The target is a bacterial protein containing a restriction endonuclease type II-like domain.

Target sequence: MAELLTESGLWYRPQFEEGRHRLDFLVVSPLGTRYDLEVDGRAHCTPEQIHADQVRDSFMEARGYRVVRVAARDVFNREDAVVRLLARLP

Starting binder sequence: MSEEEERKYTKRIFRKLIRLLASPEKIEKAVVILAAYVKNNPVNLEILEELRREDPDIRKVVEEIIKRIEKRLASQ

All structures were computed, and every effect on binding was judged from these predictions rather than measured.

The first variant was Lys16Pro/Tyr37Pro. In the starting binder, which served as the baseline, Lys16 of helix 1 hydrogen-bonded to the backbone of target Glu7, and Tyr37 of helix 2 rested against target Pro30, Leu31 and Pro90. Predicted binding fell sharply, and no reliable complex emerged. Proline could reproduce neither the reach of lysine nor the broad face of tyrosine, and, lacking a backbone NH, it may also have distorted the helices.

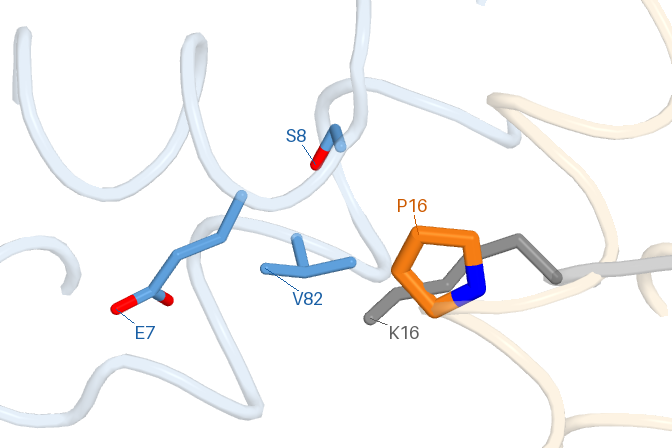
Lys16Pro near target Glu7, Ser8 and Val82, with the old side chain in gray, the new one in orange and target residues in blue. Each close-up shows one of several predicted models, with close polar atoms joined by dashes; only those that persist from model to model count as bonds in the text.

Ile13His/Tyr37Ile paired another replacement of Tyr37 with one at binder Ile13, which nestled among target Gly9, Leu10, Pro30 and Leu86. Following these replacements, predicted binding was greatly reduced, and the binder could not be placed with confidence. A polar imidazole probably suited this largely nonpolar site poorly, although the loss of the ring at position 37 could also have been responsible.

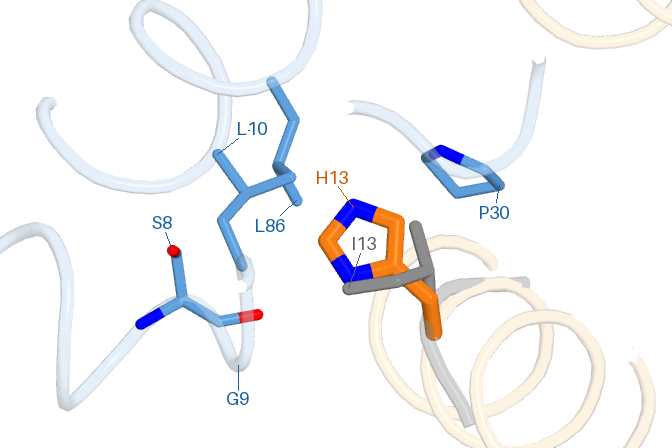
Ile13His, laid onto the baseline pose, with target Gly9, Leu10, Pro30 and Leu86.

Lys29Asn/Tyr37His altered helix 2 at Tyr37 and at Lys29, which lay against target Val83. Swapping in these residues left a much weaker predicted binder with no dependable pose. Histidine kept a ring but was smaller and more polar than tyrosine, while asparagine lacked the long aliphatic stem of lysine. Either may have cost nonpolar contact.

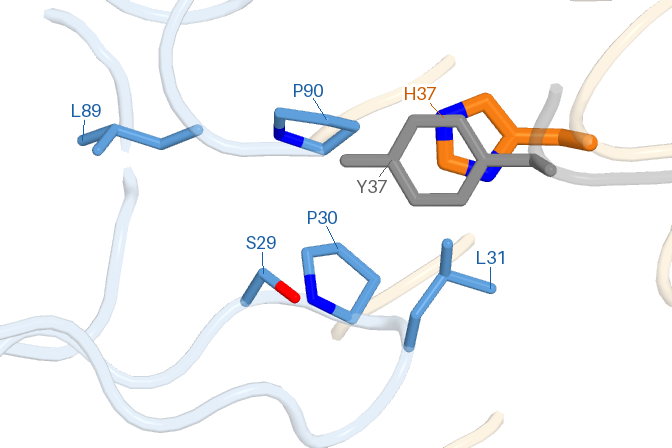
Tyr37His near target Pro30, Leu31 and Pro90.

Tyr9Phe/Thr10Leu changed neighbors in helix 1. Binder Tyr9 pressed against target Leu10, Trp11, Ser29 and Pro30 and hydrogen-bonded to the backbone of Trp11 and Val28, while Thr10 touched target Pro30. The modelled variant engaged the target far less strongly than the baseline did. It also took up a different pose, with Phe9 against target Tyr12 and Glu79 and binder Leu10 making no lasting contact. Phenylalanine lacks the tyrosine hydroxyl, so lost hydrogen bonding was a plausible cause.

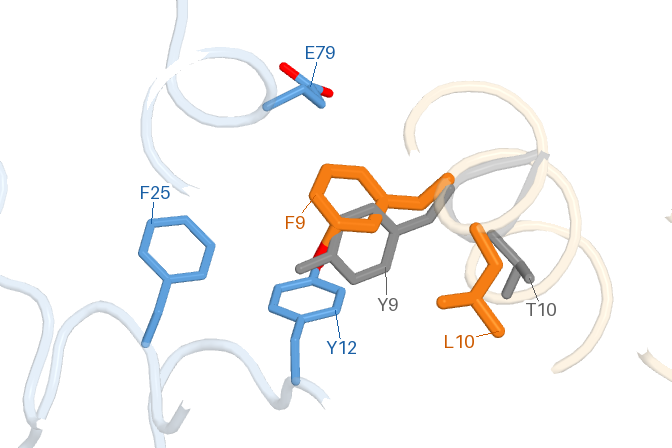
Tyr9Phe/Thr10Leu, with the baseline binder laid onto the variant's pose, near target Tyr12, Phe25 and Glu79.

Tyr9Arg/Tyr37Phe replaced both of the binder's tyrosines, which lay against target Pro30. Predicted affinity was severely compromised, and the pose was uncertain. Arginine could donate hydrogen bonds, but a flexible, charged chain was probably a poor substitute for the ring at position 9. The effect of removing the Tyr37 hydroxyl could not be separated from this.

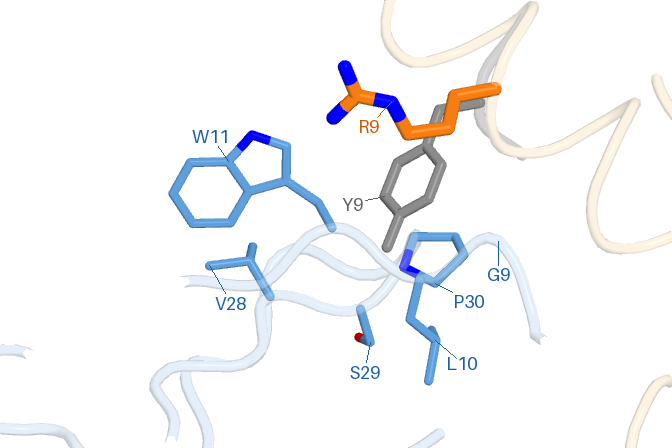
Tyr9Arg, laid onto the baseline pose, with target Leu10, Trp11, Val28, Ser29 and Pro30.

Thr10Trp/Lys16Arg enlarged the binder residues that met target Pro30 and the Glu7 backbone. Expected binding dropped steeply, with no trustworthy arrangement of the chains. Tryptophan may have been too bulky beside Pro30, and arginine, though still positive, would have presented its hydrogen-bond donors in a different geometry.

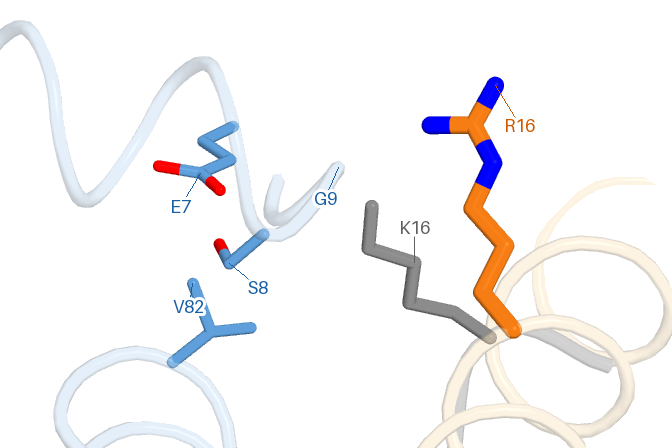
Lys16Arg, laid onto the baseline pose, with target Glu7, Ser8, Gly9 and Val82.

Lys16Leu/Leu20Trp combined a change at the Glu7 contact with one at binder Leu20, which leaned on Val82 and Val83 of a target helix. After these replacements, computed binding was much reduced and no convincing complex formed. Leucine's side chain could not donate the hydrogen bond made by Lys16, and tryptophan may have crowded the valines.

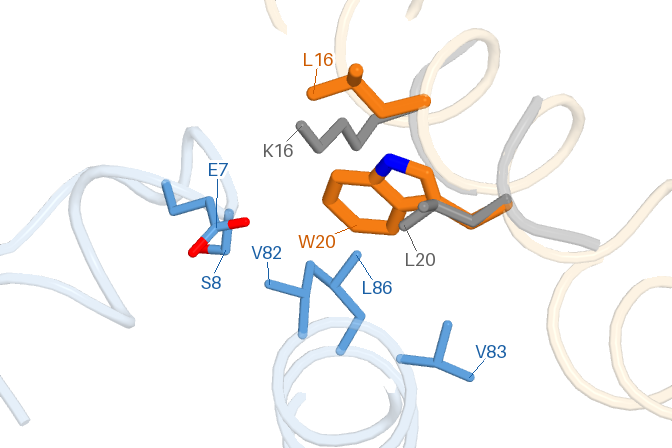
Lys16Leu/Leu20Trp, laid onto the baseline pose, with target Glu7, Val82, Val83 and Leu86.

Lys16Ser/Lys29Arg exchanged the binder lysines that met target Glu7 and Val83. The exchange was predicted to leave a far weaker binder, whose position could not be established. Serine was probably too short to reach the Glu7 backbone, although the broader head of Arg29 might also have interfered.

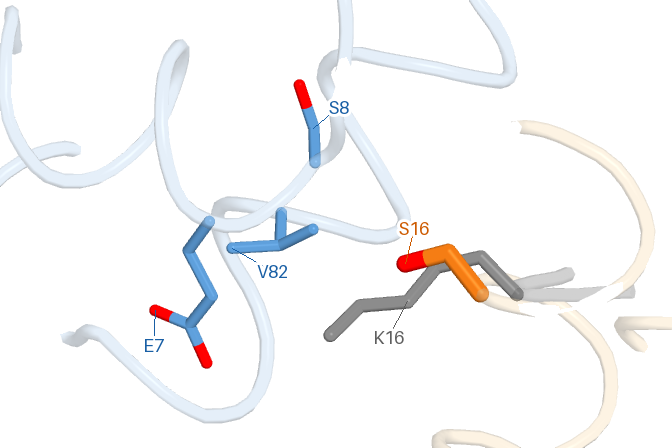
Lys16Ser near target Glu7, Ser8 and Val82.

Ile33Tyr/Asn40Gln lengthened the helix 2 side chains that touched target Ala87 and Leu31, respectively. This variant was predicted to engage the target less strongly than the baseline did. Gln40 still touched Leu31, and Tyr33 lay against Leu86 and Ala87 while hydrogen-bonding to the Leu86 backbone. However, binder Leu17 lost its contact with Leu86. The larger ring may have gained its hydrogen bond at the expense of existing packing.

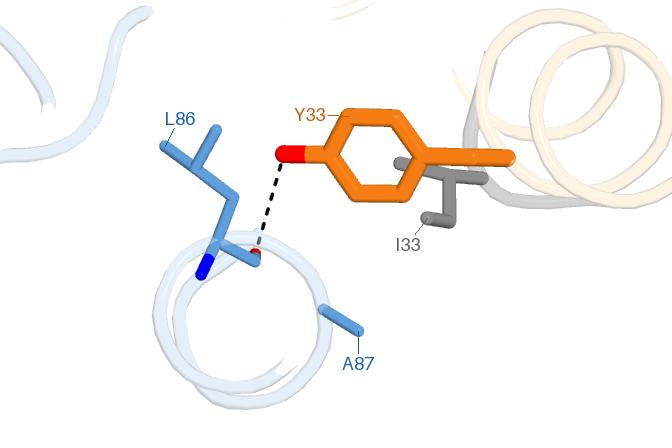
Ile33Tyr beside target Leu86 and Ala87.

Tyr37Phe/Asn40Arg changed the binder residues that flanked target Leu31. Modelled affinity was heavily compromised, and no pose could be trusted. The contacts offered little explanation, since no hydrogen bond had been seen for the Tyr37 hydroxyl. A long, charged arginine may have fitted poorly beside Leu31, but a need for tyrosine itself remained possible.

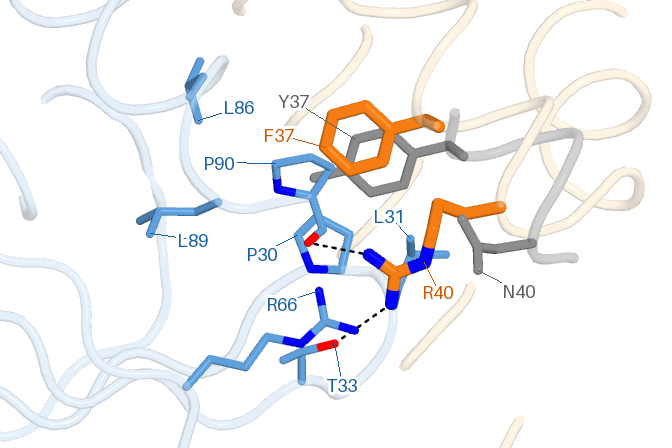
Tyr37Phe/Asn40Arg near target Pro30, Leu31, Arg66 and Pro90.

Thr10Leu/Lys71Glu joined a replacement at the contact with target Pro30 to a charge reversal in binder helix 4, where Lys71 had no regular partner on the target. Predicted binding stayed about the same, and the baseline was retained. Binder Leu10 touched Pro30 as threonine had, and Glu71 made no persistent contact. Leucine was thus tolerated here, which pointed to Tyr9Phe as the likelier problem in Tyr9Phe/Thr10Leu.

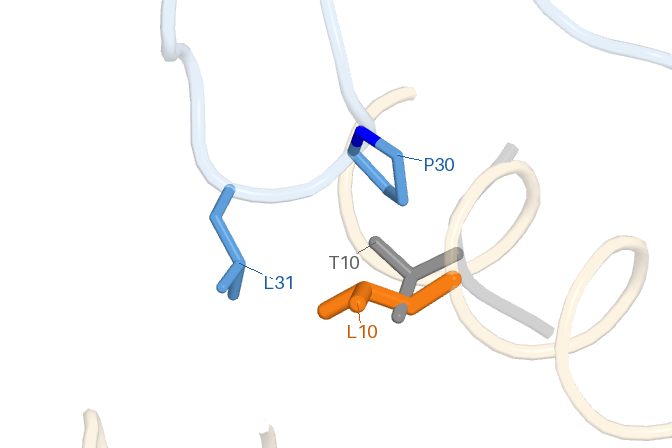
Thr10Leu beside target Pro30 and Leu31.

Thr10Leu/Ala36Pro combined the same replacement beside target Pro30 with one at Ala36 in binder helix 2, which made no sustained target contact. Following this pair, predicted binding was enhanced, and both replacements were carried into a new baseline. Binder Leu10 again lay on Pro30, a suitably nonpolar partner, while Pro36 had no stable contact. Comparison with the preceding variant suggested a role for proline, perhaps in reshaping the helix next to Tyr37, but neither replacement was tested alone.

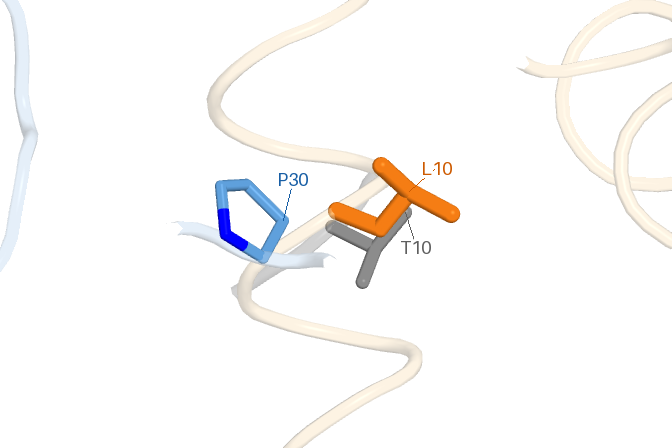
Thr10Leu beside target Pro30.

Leu21Pro/Ile33Ala, made on this new baseline, altered binder residues that rested on target Val83 and Ala87, respectively. Swapping in these smaller residues gave a much weaker predicted binder without a credible pose. Both removed hydrophobic surface facing the target helix, and proline may also have disturbed binder helix 1.

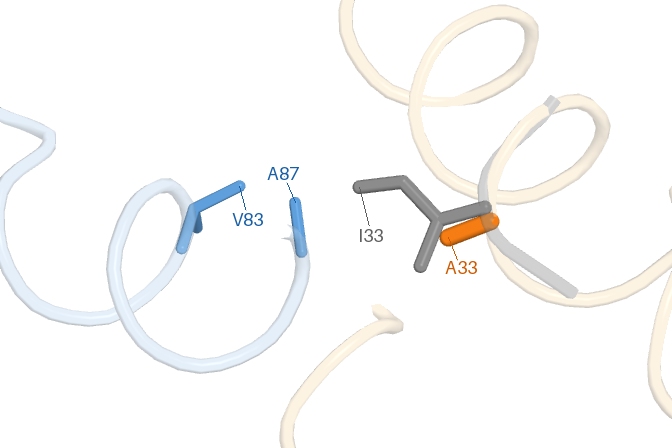
Ile33Ala, laid onto the baseline pose, with target Val83 and Ala87.

Leu10His/Leu21Glu replaced the binder leucines lying on target Pro30 and Val83. In the prediction, the variant engaged the target far less strongly than the baseline did and found no well-defined position. Burying a polar or charged group costs its interactions with water, and these nonpolar partners probably offered little in return.

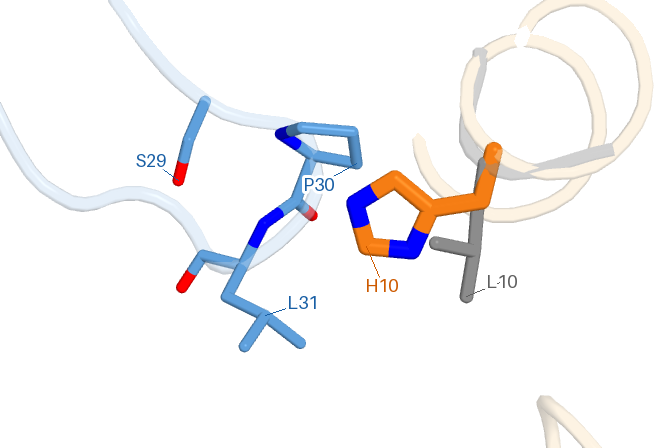
Leu10His, laid onto the baseline pose, with target Ser29, Pro30 and Leu31.

Tyr9Arg/Lys16Arg revisited the binder residues that hydrogen-bonded to the backbone of target Trp11 and Val28 and of Glu7. In the current baseline, Tyr9 also packed against Val28, and Lys16 against Glu7. Expected affinity was badly compromised, and the complex could not be modelled reliably. As before, arginine apparently failed to stand in at one or both sites, suggesting that shape mattered alongside the ability to donate hydrogen bonds.

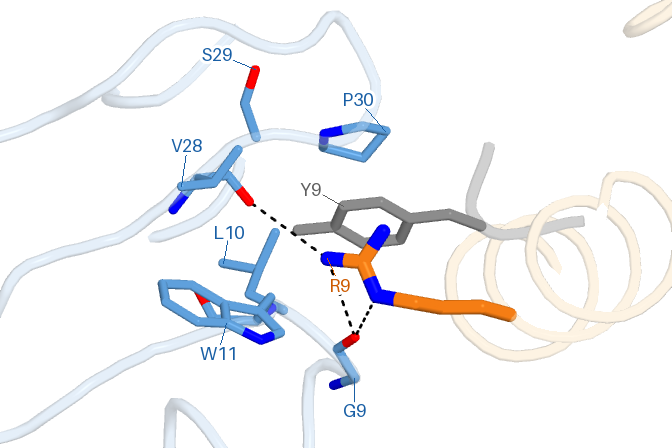
Tyr9Arg near target Leu10, Trp11, Val28, Ser29 and Pro30.

Glu6Gln/Leu48Ile changed residues in binder helices 1 and 3, neither of which had a consistent target contact. Predicted binding went up, and both replacements entered the baseline. Gln6 now hydrogen-bonded to the backbone of target Pro30, while Ile48 still had no lasting contact. Unlike glutamate, glutamine can donate a hydrogen bond to a backbone carbonyl, which offered a likely explanation, although an indirect contribution from Ile48 could not be excluded.

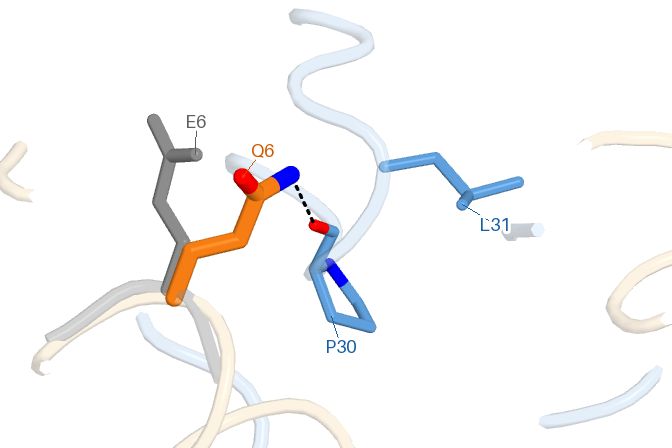
Glu6Gln beside target Pro30 and Leu31.

The best design overall was therefore Glu6Gln/Thr10Leu/Ala36Pro/Leu48Ile, which had a confidently modelled interface and was predicted to bind far better than the starting binder.

Final binder sequence: MSEEEQRKYLKRIFRKLIRLLASPEKIEKAVVILAPYVKNNPVNLEIIEELRREDPDIRKVVEEIIKRIEKRLASQ

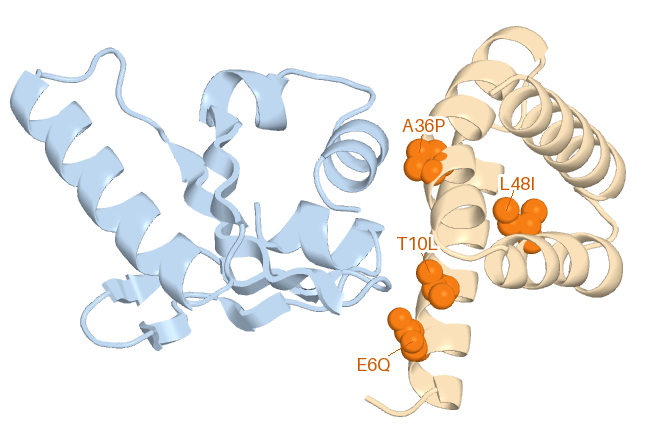
The whole final complex, with the target in pale blue, the binder in pale orange and the side chains that differ from the start as orange spheres.

For this target, the predictions favored nonpolar packing accompanied by hydrogen bonds to the target backbone. Binder Tyr9 supplied both, fitting among target Leu10, Trp11 and Val28 to Pro30, and appeared to need its hydroxyl as well as its ring. Binder Gln6, Arg12 and Lys16 provided long hydrogen-bonding side chains for the backbone of target Pro30, Gly9 and Glu7, respectively. Binder Lys29 supplied a positive charge, forming a salt bridge with target Asp80 in the final model.

The favored packing residues were mostly medium-sized and aliphatic: binder Leu10 on target Pro30, although threonine also served; Ile13 between Pro30 and Leu86; and Leu17, Leu20, Leu21 and Ile33 along the target helix bearing Val82, Val83, Leu86 and Ala87. Binder Tyr37 added an aromatic face against target Leu31 and Pro90.

The predictions disfavored variants that put polar groups, much larger rings or much smaller side chains at the aliphatic positions, and those that put proline at a contact residue, although proline was accepted at position 36. Every variant that replaced Tyr9, Lys16 or Tyr37 fared far worse, even with a similar residue. Because replacements always came in pairs, these preferences remained inferences, but they favored preserving the main contacts and making modest changes around them.